# Tuning a minibinder against a bacterial synthase

The target is bacterial 2-C-methyl-D-erythritol 2,4-cyclodiphosphate synthase.

Target sequence: MELRIGFGFDSHEFVEGKLLILGGVEIEKDYGLKGHSDGDALLHAITDAILGALGERDIGEIFKDTDPRWKNAPSRIFLEKALEVMSEKGFNISNIDCVIVADRPKIAPHKERIKESLSKLLGIPKERISLKGKRREGFCEGNGLVCMCTVLLVKM

Starting binder sequence: MSERFRRMRAAAREAVRRFRAAGGDEGRPFRVRVPGEDVEVDAVVVSSHEFPDGSTLYFVRVQPGPARYFALLEEPR

Folding the sequences together gives this model.
């Protein structure tokens, strides 16, 4: 049995007039995250954690910018690629622990919907997924959201 | 490297053909050869995405057992 831990991190400013999507779930309609495509910072953090546990470089190094298919791809596609690489190396997800730091929105009302979505996307039961919301508590100036994720991978 | 990718693309075309012959629906079981292995398995397509150039990426889960995935890229035709 081989165990590997990974840590992932993604942050973005809020922008008005965009959907906020976290973990594949539409959370807000009036504001979302600045960036490309759907801006799903939770999926990005999870993807980064999985690749980190595998000893891989980040998504940009795996998907060269010379292939236009990847440049604006939905966040789900990058997660699916990380899961493919994980499978090729013989690893499975044991558990995942995620933190969302933001002054808005409140995460608690959405936890079960997000965990259900992640359970389907990751192919693991909800009991192996933890999601916590935290406030910034005056930590930094700015108007944004941070997602952090740890993952434990297992190879039997 | 480029020769290996050429073989993988041919295998991907055959796998997609089998998916379509079985009905072409997400969640519907079909027989497929796992890329890079000499093993046929039952599998399901769990998602797909069409890129602007007309190519389609299929995300495939092996059945039964623990979550094990591979992707198939269908070039535009």

All structures and binding outcomes here are computed predictions, not laboratory measurements.

## Trial 1: S47D

Q: Binder S47, on strand 2, hydrogen bonds to target R76 and E80. How does S47D affect binding strength?

A: Predicted binding strength falls sharply, and no reliable pose emerges. Aspartate could pair with R76, but it probably brings a negative charge too close to E80.

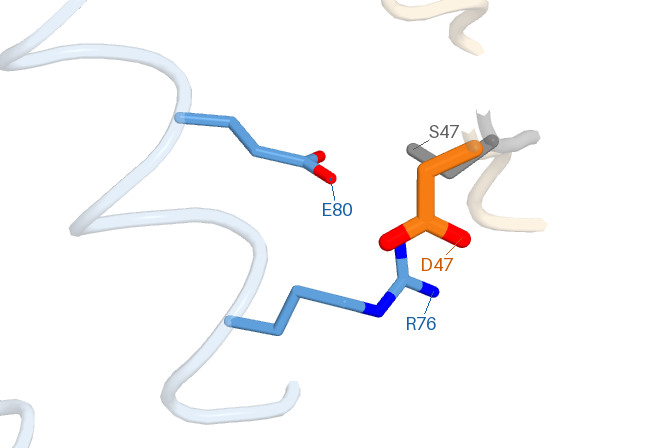
S47D laid onto the earlier pose near target R76 and E80, with the old side chain gray, the new one orange and target residues blue. Here and below, any dashes link polar atoms that lie close in one sampled model; the text goes by what most predictions agree on, which may be fewer bonds.

## Trial 2: H49L

Q: Binder H49, also on strand 2, rests against target P74 and I77. What is the expected outcome of H49L relative to the parent sequence, the best design so far?

A: Binding is likely much impaired, and the binder's placement becomes uncertain. Leucine suits nonpolar neighbors in principle, so histidine's flat shape or polar nitrogens may matter here.

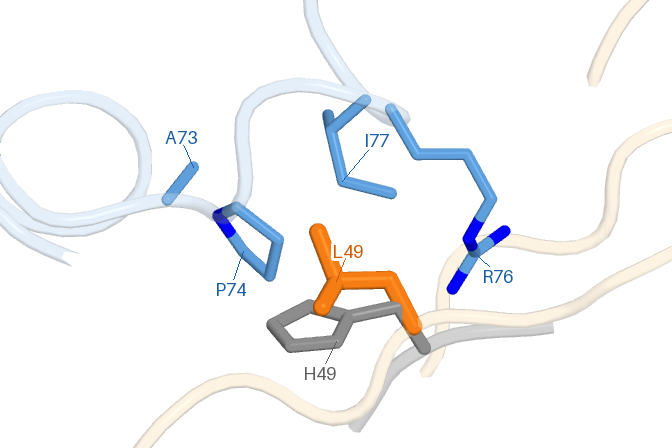
H49L laid onto the earlier pose near target P74, R76 and I77.

## Trial 3: H49Q

Q: H49Q puts a polar amide in place of the same binder ring beside target P74 and I77. Does it help or hurt?

A: It hurts predicted binding badly, leaving no dependable pose. Glutamine can mimic some of histidine's hydrogen bonding, so polarity alone seems insufficient.

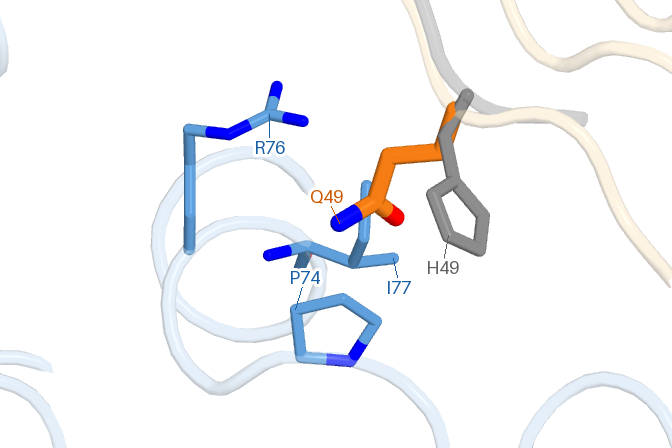
H49Q laid onto the earlier pose near target P74, R76 and I77.

## Trial 4: E75R

Q: Binder E75, on strand 4, forms a salt bridge with target R69. What does E75R do to binding strength?

A: Modelled binding strength drops steeply, with no convincing arrangement of the two chains. Reversing the charge probably turns attraction to R69 into repulsion.

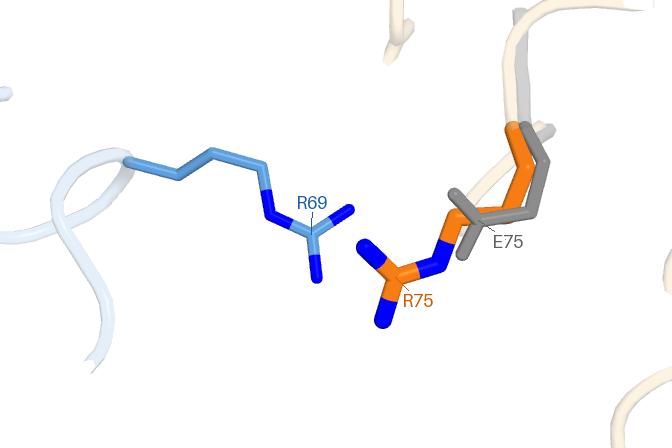
E75R laid onto the earlier pose near target R69.

## Trial 5: Y69M

Q: Binder Y69, on strand 4, lies against target L83 and makes a backbone hydrogen bond to target S87. How should Y69M compare with the parent sequence?

A: Binding is expected to be far weaker, and the pose is unresolved. Methionine keeps the same backbone, so the loss may reflect a flexible chain replacing a broad, rigid ring.

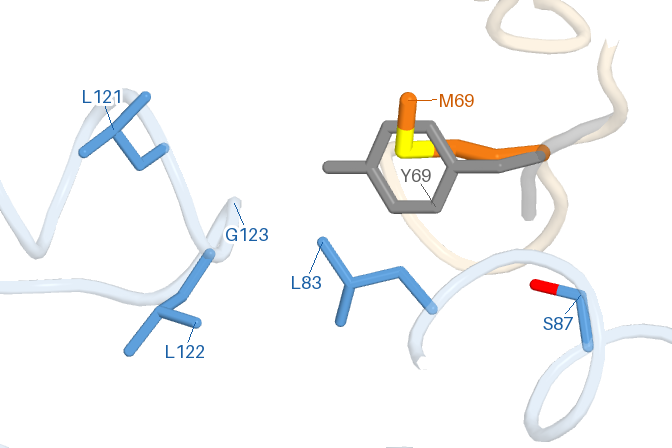
Y69M laid onto the earlier pose near target L83 and S87.

## Trial 6: A71V

Q: Binder A71, on strand 4, makes a backbone hydrogen bond to target E84. Does A71V help or hurt?

A: It helps predicted binding, and A71V joins the parent sequence. Valine keeps the hydrogen bond and also presses against E84. The added contact and valine's preference for strands may both contribute.

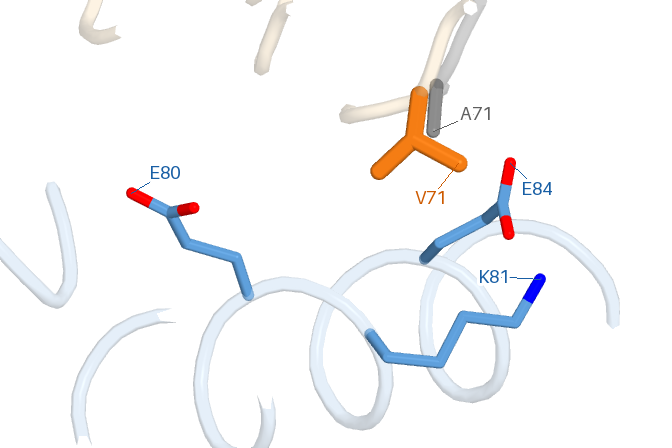
A71V beside target E80, K81 and E84.

## Trial 7: S47A

Q: Binder S47 offers its hydroxyl to the site formed by target R76 and E80. What is the impact of S47A?

A: Computed binding strength decreases greatly, and no trustworthy pose remains. Since both alanine and aspartate fare poorly, the site appears to need a small, neutral hydrogen-bonding group.

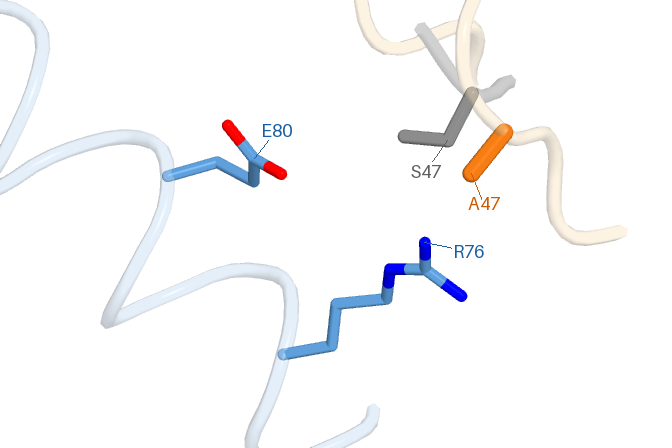
S47A with target R76 and E80.

## Trial 8: D25I

Q: Binder D25 sits in a loop and has no consistent contact with the target. What outcome is expected from D25I?

A: Predicted binding is greatly improved, and D25I is carried forward. I25 makes no lasting contact either, but on binder helix 1, F5 now meets target S87 and E88, and R9 forms a salt bridge with target E84. The change may alter how that helix settles, though the contacts do not show how.

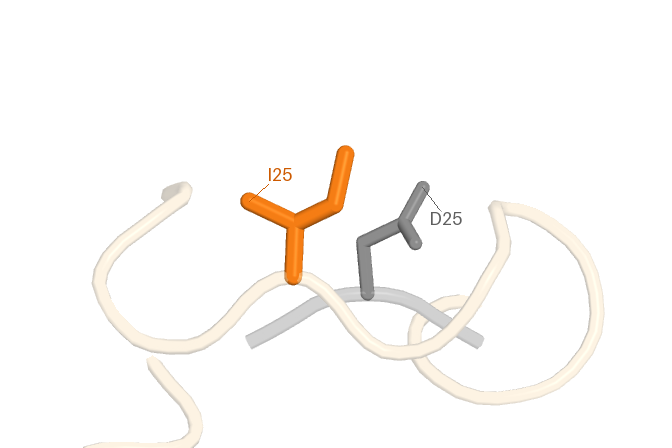
D25I, with no target residue near enough to draw.

## Trial 9: V71F

Q: Binder V71 now touches target W70, E80 and E84, keeping its backbone hydrogen bond to E84. Does V71F help or hurt?

A: It hurts predicted binding. Phenylalanine retains those contacts and adds target K81, but binder F5 and R9 lose the contacts they just gained. The bulky ring may keep helix 1 away from the target, trading a local gain for a larger loss.

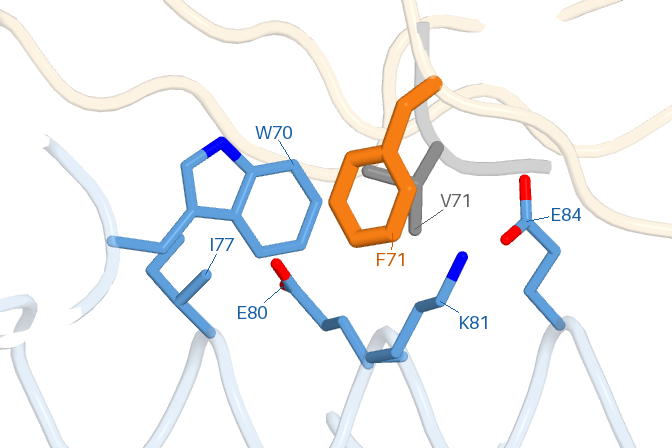
V71F among target W70, I77, E80, K81 and E84.

## Trial 10: F70N

Q: Binder F70, on strand 4, only grazes target E84. How does F70N affect binding strength?

A: Predicted binding strength increases, and F70N enters the parent sequence. The pose shifts, and N70 lies against target L83 while hydrogen bonding to target S87 through both backbone and side chain. Binder R61 gains a hydrogen bond to the backbone of target L121.

Binder R68 leaves target S87 and G90, bonds to the backbone of target G123, and replaces binder A67 in a backbone hydrogen bond to target N92. Strand 4 appears to slip along the target by one residue, perhaps because asparagine can occupy the former place of binder Y69 while offering S87 a polar partner.

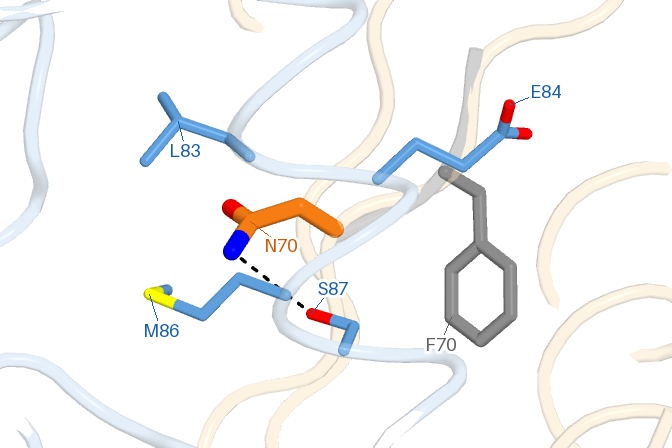
F70N near target L83, E84, M86 and S87, with the old binder laid onto the new pose.

## Trial 11: L72K

Q: Binder L72, on strand 4, now rests on target E80 and K81 and makes a backbone hydrogen bond to target E84. How should L72K compare with the parent sequence?

A: Binding is predicted to be impaired. Lysine keeps those contacts and adds an E80 salt bridge, packing against E84 and a hydrogen bond to the backbone of target I77. However, binder loop residue D53 loses its salt bridge with target R69, which may outweigh the gains.

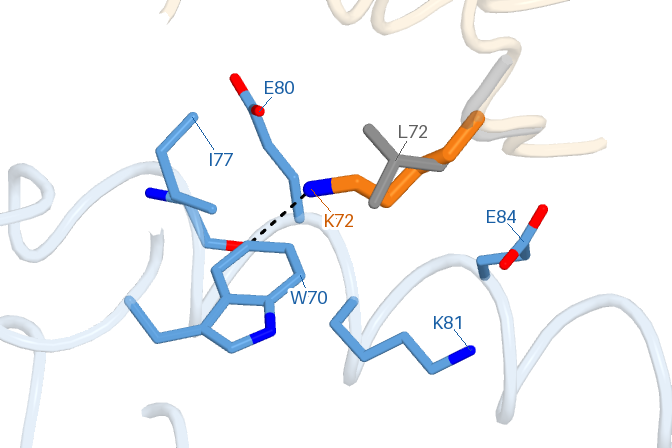
L72K among target W70, I77, E80, K81 and E84.

## Trial 12: F5Y

Q: Binder F5, on helix 1, leans on target S87 and E88. Does F5Y help or hurt?

A: Neither: predicted binding is about the same, so F5 stays. Tyrosine touches the same residues, suggesting that the ring makes the contact and the hydroxyl adds little.

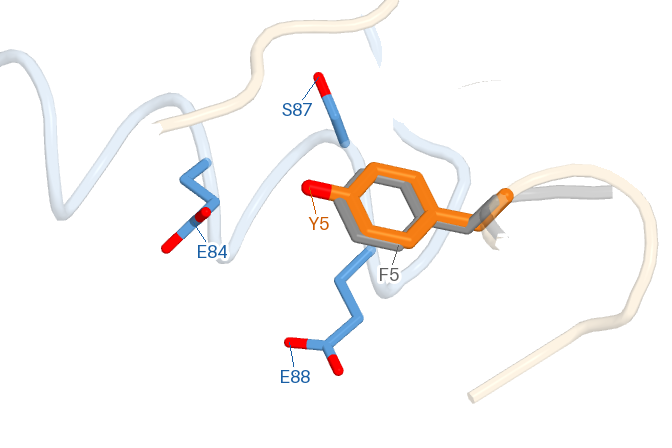
F5Y beside target E84, S87 and E88.

## Trial 13: L72Y

Q: Binder L72 contacts target E80, K81 and, through a backbone hydrogen bond, E84. What is the impact of L72Y?

A: Modelled binding strength decreases. Tyrosine extends the packing to target I77 and E84 and hydrogen bonds to E80 and the I77 backbone, yet binder D53 again loses its salt bridge to target R69. Both longer replacements may nudge the binder out of position.

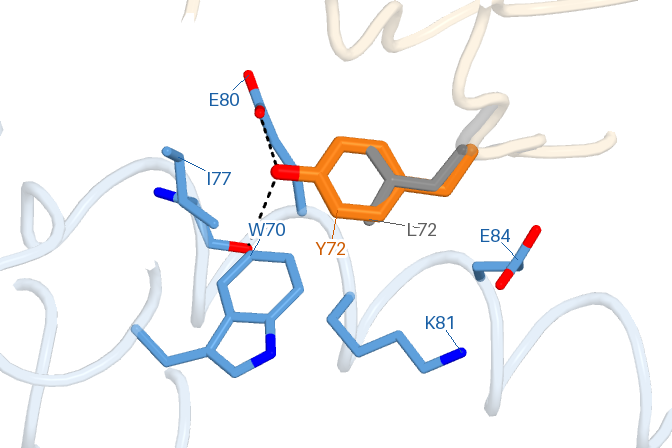
L72Y among target W70, I77, E80, K81 and E84.

## Trial 14: F51G

Q: Binder F51, on strand 2, lies against target R69 and W70. What outcome is expected when F51G removes its side chain?

A: Predicted binding is comparable, and the parent sequence keeps F51. Glycine just brushes W70. Binder H49 trades target P74 for contacts with R76 and E80, including a hydrogen bond to E80, while binder S55 loses its hydrogen bond to R69. The new histidine contacts may offset the losses.

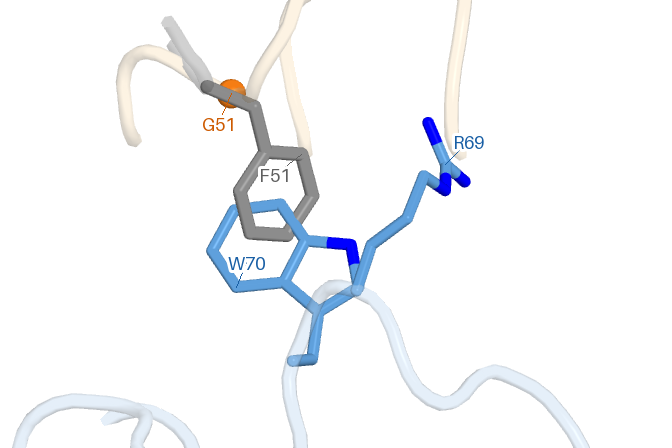
F51G beside target R69 and W70.

## Trial 15: E74H

Q: In the current pose, binder E74 on strand 4 forms a salt bridge with target R69. Does E74H help or hurt?

A: Neither, by the prediction, and E74 is retained. Histidine only skims target D67, R69 and W70, while binder A67 gains contact with target M156. This salt bridge may be dispensable because binder D53 also pairs with R69.

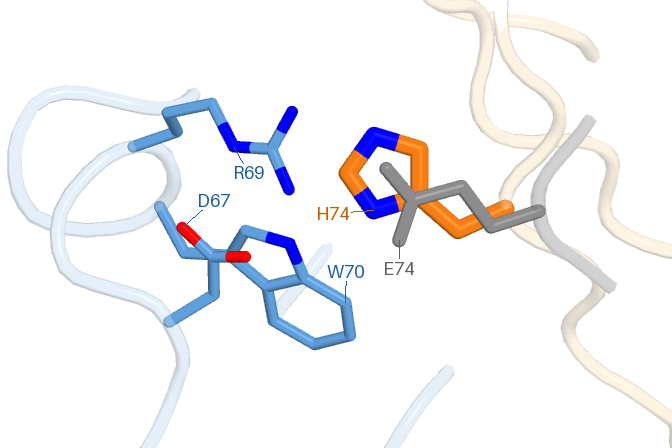
E74H near target D67, R69 and W70.

## Trial 16: F59K

Q: Binder F59, on strand 3, sits against target E80 and L83. What does F59K do to binding strength?

A: Computed binding strength falls sharply. Lysine still touches E80 but leaves L83 and hydrogen bonds to the backbone of target L121. Binder R61 loses its own bond there and its contact with target G123. Lysine probably both uncovers a hydrophobic patch and displaces R61.

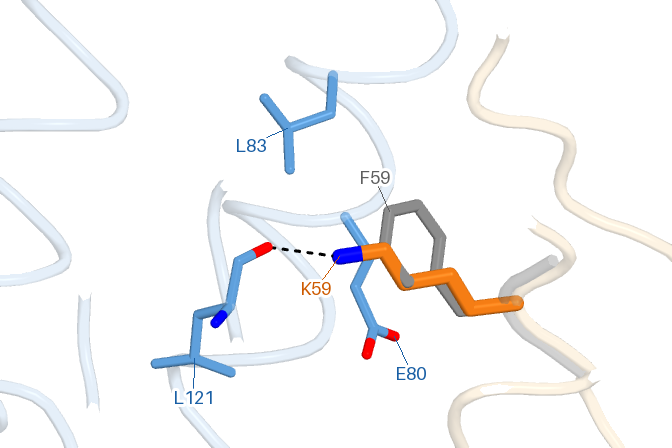
F59K near target E80, L83 and L121.

## Trial 17: H49V

Q: Binder H49 still rests on target P74 and I77. How should H49V compare with the parent sequence?

A: Binding is expected to be weaker. Valine reaches only I77, and the salt bridge between binder D53 and target R69 disappears. Together with the leucine and glutamine results, this suggests that histidine's ring fits the site particularly well.

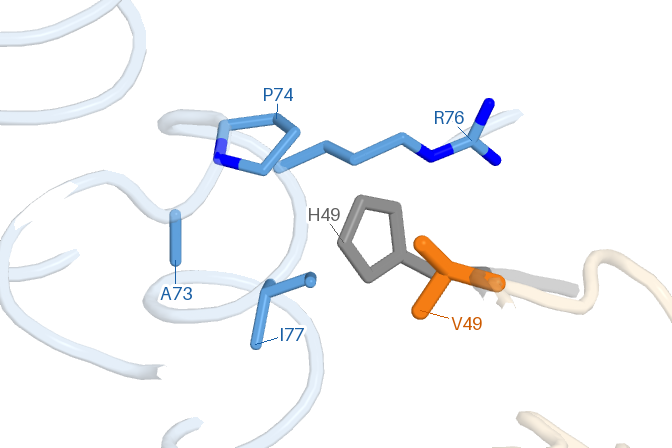
H49V beside target P74, R76 and I77.

## Trial 18: F51Y

Q: F51Y adds a hydroxyl to the binder ring that touches target R69 and W70. Does it help or hurt?

A: It hurts predicted binding severely. Tyrosine keeps R69 but loses W70, binder L57 also loses W70, and binder D53 no longer pairs with R69. Since glycine is tolerated here, the likely problem is that accommodating the hydroxyl disturbs neighboring contacts.

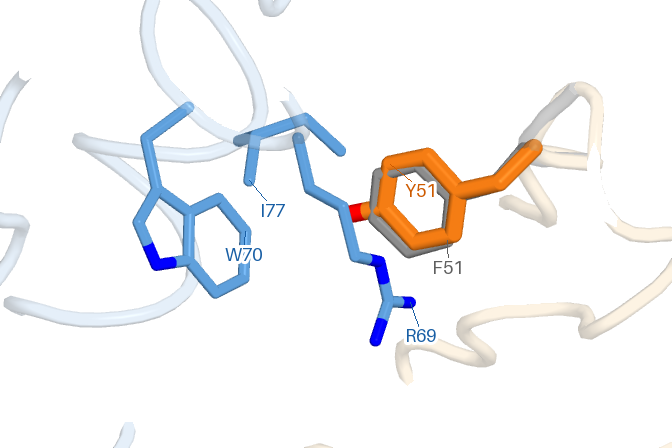
F51Y near target R69, W70 and I77.

## What this target wants from a binder

The best design carries D25I/F70N/A71V. Its interface is modelled with confidence, and it is predicted to bind far better than the starting design.

Final binder sequence: MSERFRRMRAAAREAVRRFRAAGGIEGRPFRVRVPGEDVEVDAVVVSSHEFPDGSTLYFVRVQPGPARYNVLLEEPR

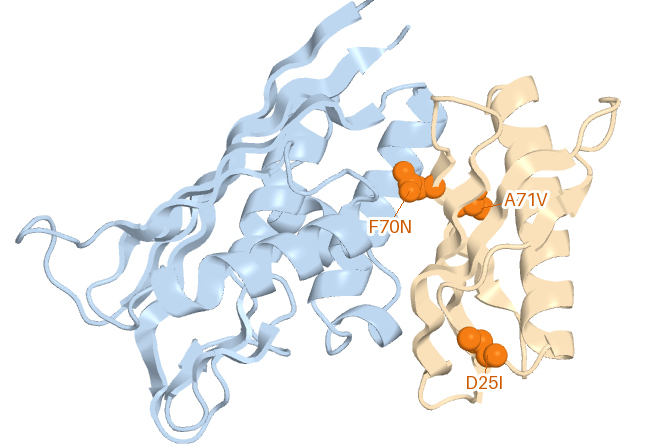
The final complex, with the target pale blue, the binder pale orange and the side chains changed by D25I/F70N/A71V as orange spheres.

The predictions favor a binder sheet laid across the target's helical surface. On strand 2, they favor a small hydroxyl at S47 for target R76 and E80, and histidine at position 49 for target P74 and I77. On strand 3, hydrophobic L57 covers target W70 and I77, aromatic F59 covers target E80 and L83, and R61 reaches the target backbone at K120 and L121.

On strand 4, the favored residues are asparagine at 70 for target L83 and S87, and leucine at 72 for target E80, K81 and E84. Valine is preferred at binder position 71, though it is tested only before the pose shifts. Isoleucine at binder position 25 seems to act indirectly, bringing F5 and R9 into play. Target R69 appears to want an acidic partner, and loss of its salt bridge to binder D53 repeatedly accompanies weaker predicted binding.

The predictions argue against replacing binder S47 or H49, and against lysine at 59, tyrosine at 51 or longer side chains at 72. In the earlier pose, they also disfavor methionine at 69, phenylalanine at 71 and arginine at 75. Extra local contact tends not to pay when it costs contacts elsewhere in the interface.